# A nanobody against a bacterial PqqD family protein

We begin with a nanobody that lies across the β-strands of a bacterial PqqD family protein, holding on mainly with its CDR2 and CDR3 loops.

Here is the target: MATPARIATDTTLTISSDAVSTSTPGETVILDPASGKYFGLDGVGTRVWELLQTAPTYGTVVATIVDEYDVDADTCERDVRALLVDLRDRGLVRFEGESA

And here is the starting design: QVQLVESGGGLVQAGGSLRLSCAASGRTISNYITAWFRQAPGKEREFVAAVIRSGGTMYADSVKGRFTISRDNAKNTVFLQMNSLKPEDTAVYYCAAERWDGRGYYSADDGYWGQGTQVTVSS

Co-folded model of the target and the binder:
């Protein structure tokens, strides 16, 4: 399938201020109040969402996940990028430096 | 299949409390994300609260601090404790359950819904 769009390493990632979420180990559910829809994340996605709370750079997120999960860096980067692009397309995450 | 029956609605004065119940049959509700939604006349249905499969909870900003969702797995029932009720909480409250499969979001059209219970808060 198509490769997810590239994200610059120093891109800052911020969560929509309107998003509501809850997390337990291994499960995150996010509500977009504007649409009334909710989305779920598990596994590594839960950890990515946790990292996003501090408005990190993309590079920091990828490096943290590679280190914590001891996984292949190229596969991890692709999977994290795909997730982040999906969250952006849903309006849950914004890539700073691409706005305006 | 899952059947959901809400109860506990009624008329209450502002500042009062009600406890809604959503009793499930047919399937174990702990395997589902279960939520309360509400709809006031002339308005779109809005999210109120949810309990996720693993036990985490979330709330709409308008009810946070006043409402508490909980699940009793032994009774196969989800509750909504509503405190400090306001006239703007007046609505039909619906229980909805959707199975979690890790694939994004759930549609109301693909979930199981109760019949609703009326909550009316007088000033």
């Amino acid at each position: 399938m198509a490769t997810p769009a590239r994200i610059a390493t120093d891109t800052t990632l911020t969560i929509s201020s309107d998003a509501v979420s809850t997390s337990t180990p291994g499960e995150t559910v996010i509500l977009d109040p504007a649409s009334g829809k909710y989305f779920g994340l598990d596994g590594v996605g839960t950890r990515v969402w946790e990292l996003l709370q501090t408005a990190p750079t993309y590079g920091t997120v990828v490096a943290t996940i590679v280190d914590e999960y001891d996984v292949d860096a190229d596969t991890c980067e692709r999977d994290v990028r795909a997730l982040l692009v999906d969250l952006r397309d849903r309006g849950l995450v914004r890539f700073e430096g691409e706005s305006a | 299949q899952v059947q959901l029956v809400e109860s506990g609605g009624g008329l209450v004065q502002a500042g009062g409390s009600l406890r809604l119940s959503c009793a499930a049959s047919g399937r174990t509700i702990s395997n589902y994300i279960t939520a309360w939604f509400r709809q006031a006349p002339g308005k779109e249905r809005e999210f109120v609260a949810a309990v996720i499969r693993s036990g985490g909870t979330m709330y709409a900003d308008s009810v946070k601090g006043r409402f508490t969702i909980s699940r009793d797995n032994a009774k196969n029932t989800v509750f909504l404790q509503m405190n400090s009720l306001k006239p703007e909480d007046t609505a039909v409250y619906y229980c909805a359950a959707e199975r979690w499969d890790g694939r994004g979001y759930y549609s109301a059209d693909d979930g199981y819904w109760g019949q609703g219970t009326q909550v009316t808060v007088s000033s």

Residues are numbered sequentially along each chain, without an antibody numbering scheme. Every structure we look at, and every effect on binding, comes from a model's prediction rather than a measurement.

In CDR2, the binder's I52 and M58 cover a patch around the target's T22 and V29, while its S54 hydrogen-bonds to the target's T24 and E27. In CDR3, the binder's W100, G104, Y105 and Y106 follow the target strand from K37 to L41, with Y105 also reaching R90 on a helix. The binder's I33, in CDR1, rests on the target's V29 and Y38, and its framework residue F47 meets the target's L31.

Each candidate is an edited copy of the best design so far, which we call the template, and is compared with it. Edits always refer to binder residues.

## CDR2 and the surface around the target's T22

We start with I52->R, which is predicted to bind far worse. Isoleucine fits against the target's T22, E27 and V29, whereas with arginine the model cannot settle on a placement for the binder. You might expect a positive charge to suit E27, but a long, charged chain is probably a poor substitute for compact hydrophobic packing.

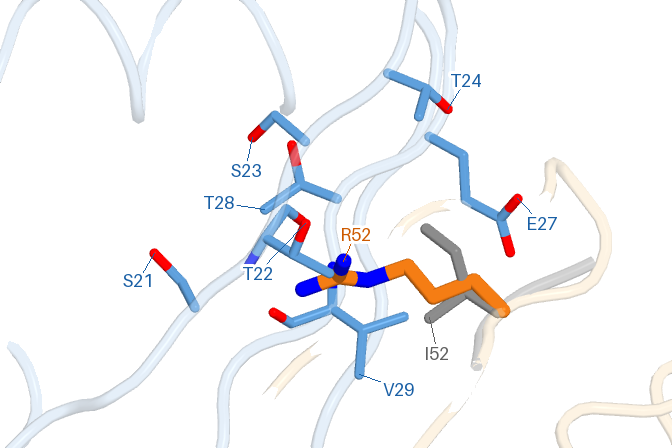
I52->R, laid onto the template's pose near the target's T22, E27 and V29, with the old side chain gray, the new one orange and target residues blue. Each close-up shows one of several predicted models, with close polar atoms joined by dashes; the text follows the consensus of the predictions, so the two can differ.

Next comes G56->D, and it scores below the template. This CDR2 glycine only grazes the target's T22 and T24, and the aspartate version has no reliable pose to inspect. Glycine can adopt backbone angles that other residues find costly, so the loop may need it for its shape.

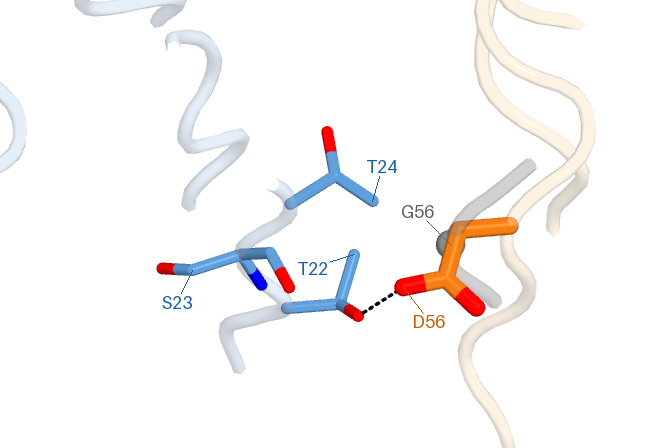
G56->D beside the target's T22, S23 and T24.

I52->Y + Y105->F is much less likely to bind, by the model. The first edit puts a large ring where isoleucine meets the target's T22, E27 and V29. The second removes the hydroxyl from the CDR3 ring that lies on the target's K37, F39 and R90. Crowding at 52 is plausible, but with both edits together and no dependable structure, we cannot assign the loss.

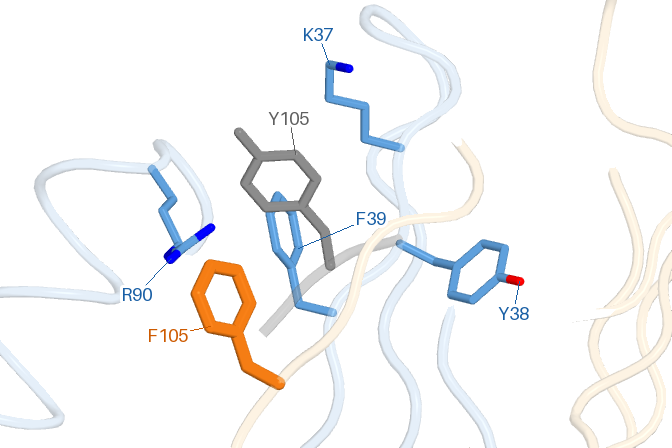
Y105->F, laid onto the template's pose among the target's K37, F39 and R90.

M58->T is predicted to bind worse. Methionine spreads over the target's V20, S21, T22, V29 and L31, and with threonine the binder's position becomes uncertain. A short, polar side chain presumably cannot cover this broad, largely hydrophobic patch.

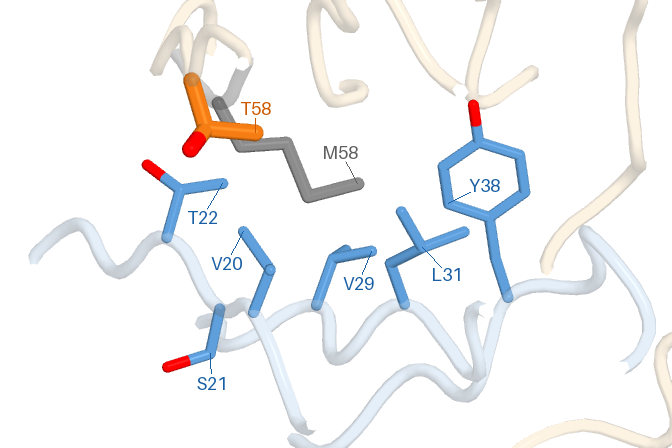
M58->T over the target's V20, S21, T22, V29 and L31.

What about I52->L? It scores below the template. Leucine has isoleucine's size and hydrophobicity but branches one carbon farther from the backbone, and the model no longer docks the binder with confidence. That suggests the spot between the target's T22, E27 and V29 is sensitive to shape as well as chemistry.

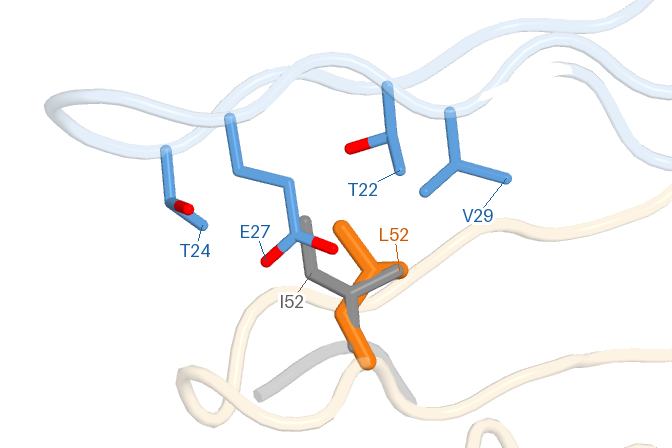
I52->L next to the target's T22, E27 and V29.

With G56->I, the candidate is predicted to bind much worse. Glycine's faint contact with the target's T22 and T24 might look like an invitation to add packing, yet no trustworthy complex emerges. Isoleucine is bulky right next to the backbone, which could strain the turn.

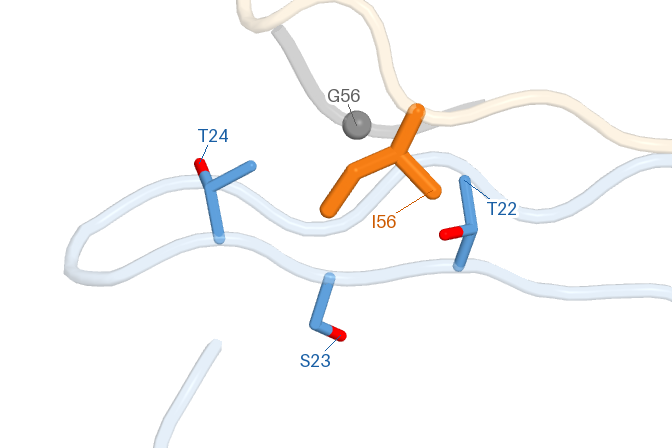
G56->I by the target's T22, S23 and T24.

G56->R scores far below the template, again without a well-defined pose near the target's T22 and T24. Acidic, hydrophobic and basic replacements have now all lost ground, so the likely common cause is the loss of glycine's small size or backbone freedom. Our template is still the starting design.

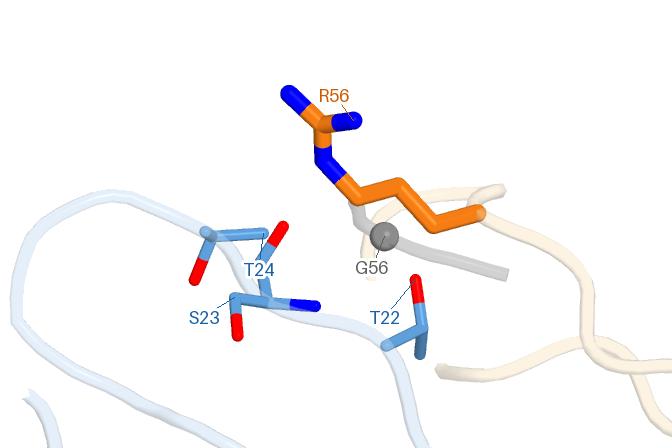
G56->R facing the target's T22, S23 and T24.

## CDR3 at the target's K37 and R90

Now take Y105->E, which is predicted to bind better. Tyrosine lies against the target's K37, F39 and R90. Glutamate gives up F39 but stays against the two basic residues and forms salt bridges with both, which probably explains the gain. The loop adjusts too: the binder's W100 trades the target's L41 for Y38, its R103 reaches the target's D42, and its Y106 stops packing against Y38. This candidate becomes the template.

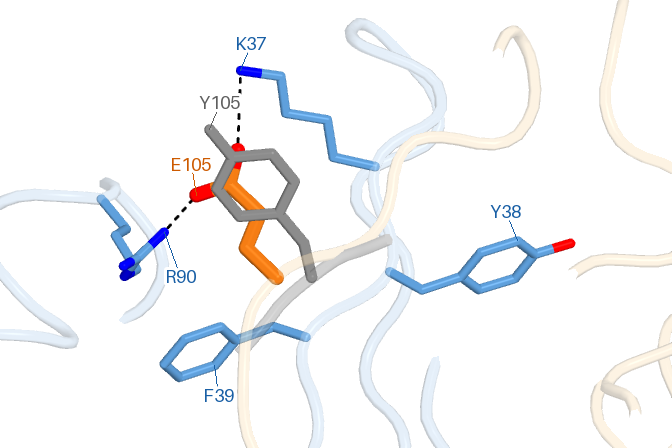
Y105->E with the target's K37, F39 and R90.

Reversing that charge with E105->R makes the candidate less likely to bind, by the model. The salt bridges disappear, and the arginine sits close to the target's R90, where repulsion is a reasonable explanation. The binder's W100 also loses contact with the target's E27, V29 and Y38. We keep E105.

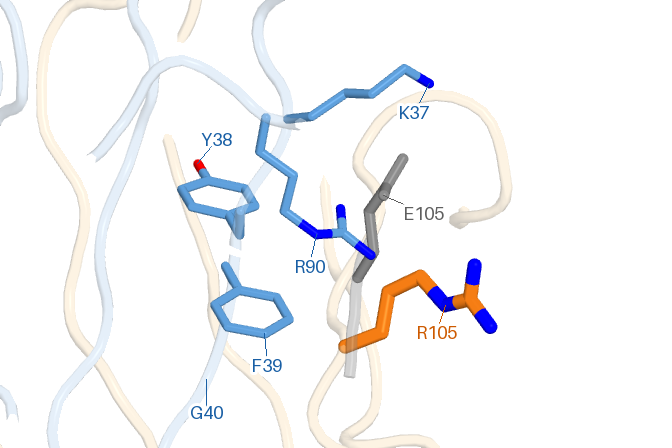
E105->R near the target's K37 and R90.

## Around the target's E27 and Y38

I52->H + Y106->L scores below the template. Histidine hydrogen-bonds to the target's E27 and still meets V29, but it leaves T22, and the binder's S54 loses its own bond to E27. In CDR3, leucine keeps the backbone hydrogen bond to the target's Y38 and adds packing there. Earlier results make position 52 the natural suspect, though this pair cannot establish that.

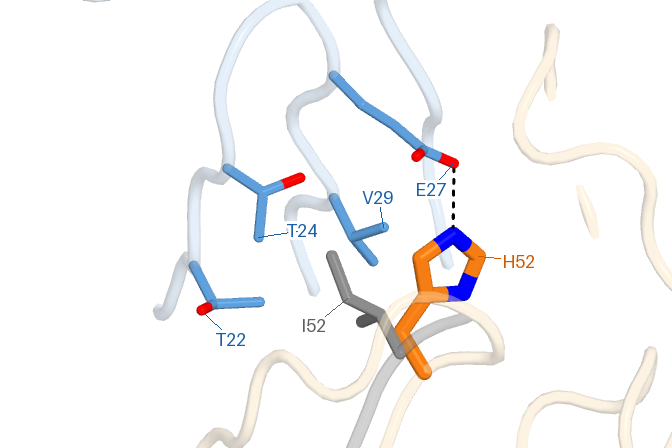
I52->H among the target's T22, E27 and V29.

S54->A is predicted to bind about as well as the template. Removing the hydroxyl removes hydrogen bonds to the target's T24 and E27, while alanine still rests on T24. Those bonds seem to contribute little on balance, perhaps because water can serve the same groups. The template keeps its serine.

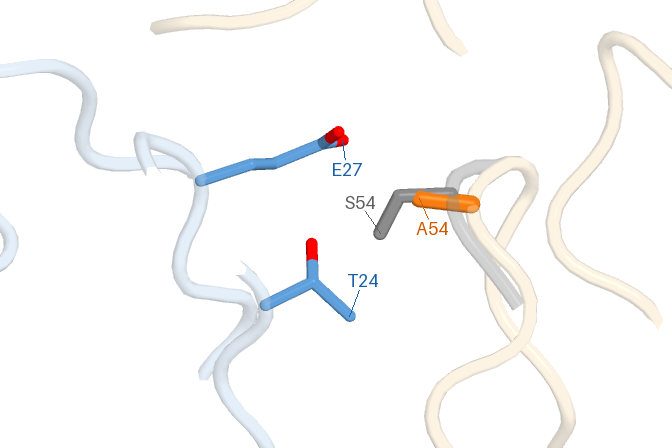
S54->A beside the target's T24 and E27.

Back in CDR3, E98->N + R99->E + R103->P scores above the template. Asparagine settles against the target's Y38, which glutamate hardly reached. Position 99 has no lasting target contact before or after, and proline lies against the target's D42 as arginine did. Elsewhere, the binder's F47, E105 and Y106 pick up the target's V20, F39 and Y38, respectively. Proline may stiffen the loop and asparagine may fit more closely, but we cannot credit any single edit. All three go into the template.

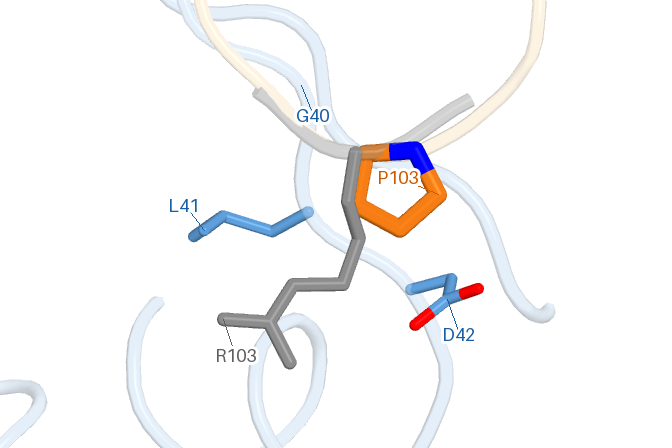
R103->P near the target's G40, L41 and D42.

## The CDR2 edge and the basic patch

T57->N scores level with the template. Threonine here only brushes the target's S21 and T22, while the asparagine version makes a backbone hydrogen bond to T22. The starting design makes such a bond with threonine, so it probably owes little to the new side chain. T57 stays.

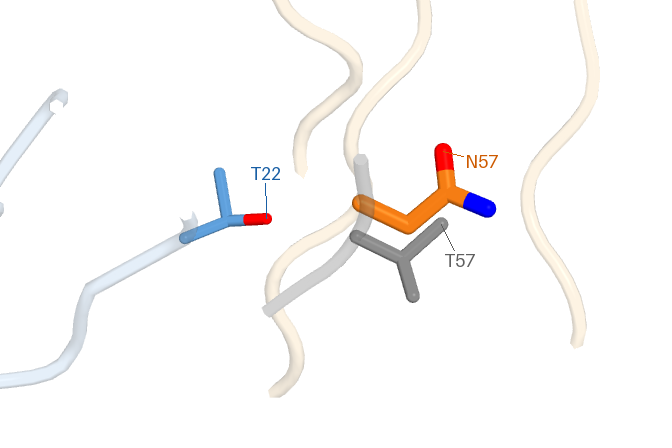
T57->N next to the target's T22.

S54->T + E105->Y is about as likely to bind as the template, by the model. Threonine preserves serine's hydrogen bonds to the target's T24 and E27. Tyrosine gives up the salt bridges but hydrogen-bonds to the target's K37 and packs against K37, F39 and R90. This qualifies our earlier reading: in this background, and alongside T54, a polar ring appears to do as well as an acid. The template is unchanged.

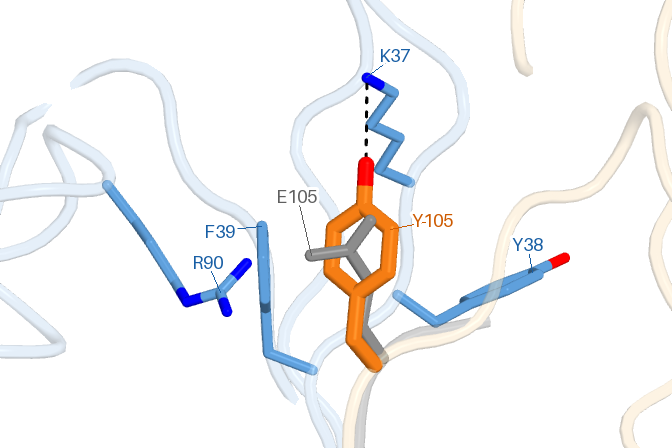
E105->Y against the target's K37, F39 and R90.

For R53->Y, predicted binding is essentially unchanged. This CDR2 arginine forms a salt bridge with the target's E27, and tyrosine replaces it with a hydrogen bond and packing on the same residue. A few nearby contacts slip, including the binder's S54 bond to the target's T24. The exchange seems roughly even, and R53 stays.

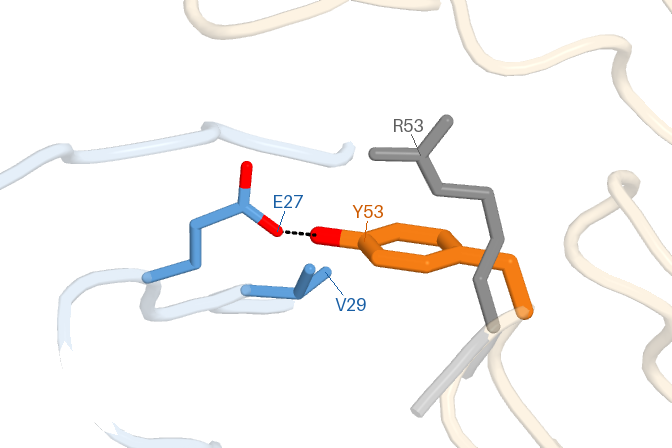
R53->Y near the target's E27 and V29.

## The surface between the target's V29 and Y38

W100->Y + Y106->F is predicted to bind better. Where tryptophan rests on the target's G40, the smaller tyrosine lies against E27 and V29 and hydrogen-bonds to E27. Phenylalanine at 106 keeps both the packing and the backbone bond with the target's Y38. The binder's I52 regains the target's E27 and its A108 meets Y38, while its I33 and M58 lose V29. The clearer change in contacts is at 100, but neither edit is tested alone, and we carry both forward.

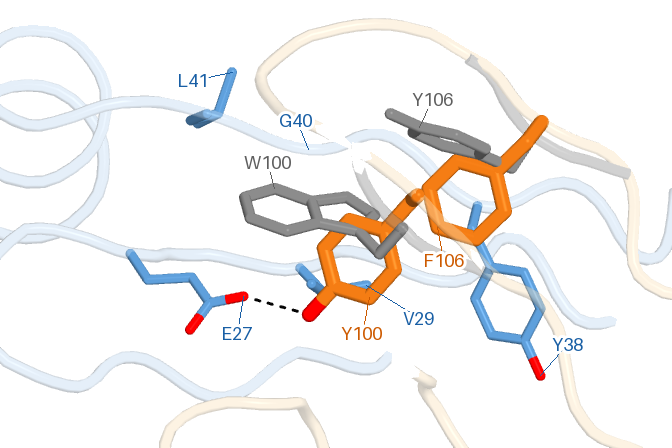
W100->Y + Y106->F with the target's E27, V29, Y38 and G40.

Over in CDR1, I33->L scores above the template. At this point isoleucine touches only the target's Y38, while leucine reaches both Y38 and V29. Moving the branch outward apparently restores hydrophobic contact with V29, and L33 joins the template. Notice that the same swap scores lower at 52, so the preferred shape depends on the site.

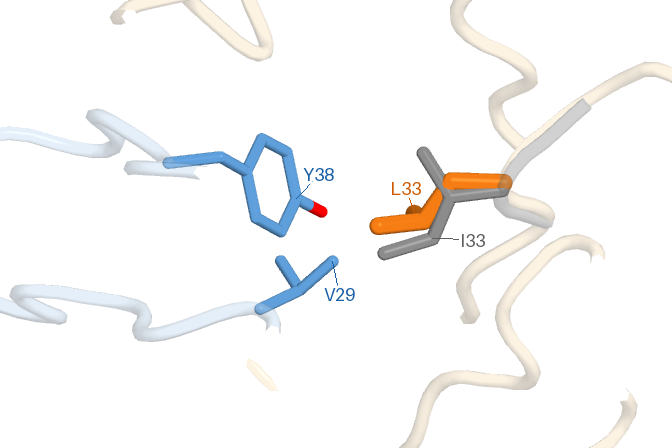
I33->L between the target's V29 and Y38.

F106->E is far less likely to bind, by the model. The backbone hydrogen bond to the target's Y38 survives, but the side-chain packing is gone. The binder's Y100 gains contact with the target's G40, while its I52 and S54 lose contacts with E27. The likely cost is replacing a hydrophobic ring with a charge beside an aromatic surface. We keep F106.

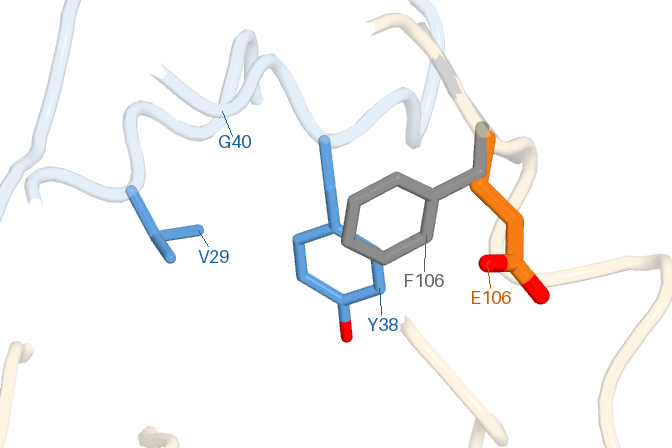
F106->E by the target's V29, Y38 and G40.

## The CDR2 turn at the target's T24

S54->G + G56->M is predicted to bind much worse. Glycine at 54 loses all of serine's contacts with the target's T24 and E27. Methionine at 56 goes well beyond glycine's light touch, lying along the target's T22, S23 and T24, and the binder's E105 stops packing against the target's R90. So added contact is no guarantee of a better prediction. The result fits the other replacements of G56, although the edit at 54 may share the cost.

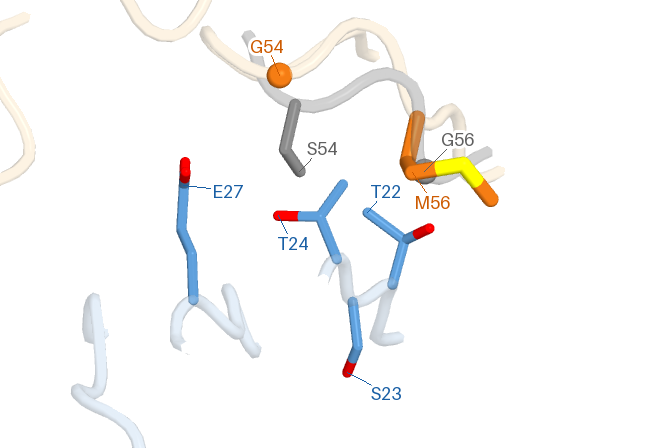
S54->G + G56->M along the target's T22, S23, T24 and E27.

## What this target asks of a binder

The best design overall carries I33->L + E98->N + R99->E + W100->Y + R103->P + Y105->E + Y106->F. It is predicted to bind far better than the starting design, and the model is confident of its interface.

Its sequence is: QVQLVESGGGLVQAGGSLRLSCAASGRTISNYLTAWFRQAPGKEREFVAAVIRSGGTMYADSVKGRFTISRDNAKNTVFLQMNSLKPEDTAVYYCAANEYDGPGEFSADDGYWGQGTQVTVSS

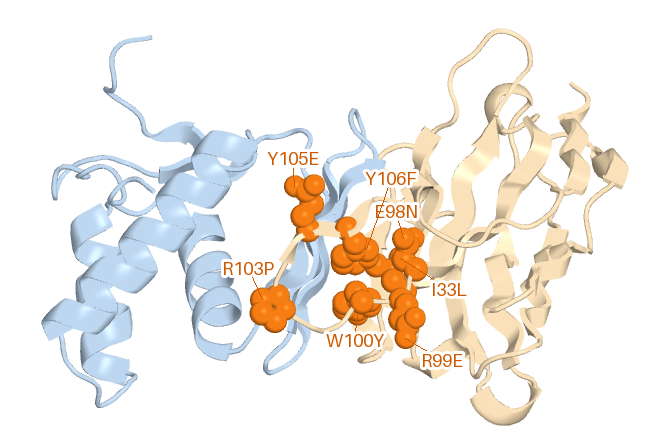
The whole final complex, with the target pale blue, the binder pale orange and the side chains that differ from the start as orange spheres.

The predictions favor hydrophobic cover over the target's T22, V29, L31 and Y38. On the binder, that means leucine at 33, isoleucine at 52, a long methionine at 58 and a ring such as phenylalanine at 106, with F47 alongside.

At the polar edges, they favor glutamate at binder position 105 facing the target's K37 and R90, though tyrosine does comparably in one paired edit. The binder's Y100, which bonds to the target's E27, and its N98, E99 and P103 belong to favored combinations, with their individual shares unknown. Backbone hydrogen bonds from the binder's G104, F106 and A108 to the target's G40, Y38 and G36 line CDR3 up along the strand. Binder positions 53, 54 and 57 tolerate some change.

What the predictions advise against is replacing the binder's G56, reshaping its I52, shortening M58 to threonine, or placing a positive charge at 105 or an acid at 106.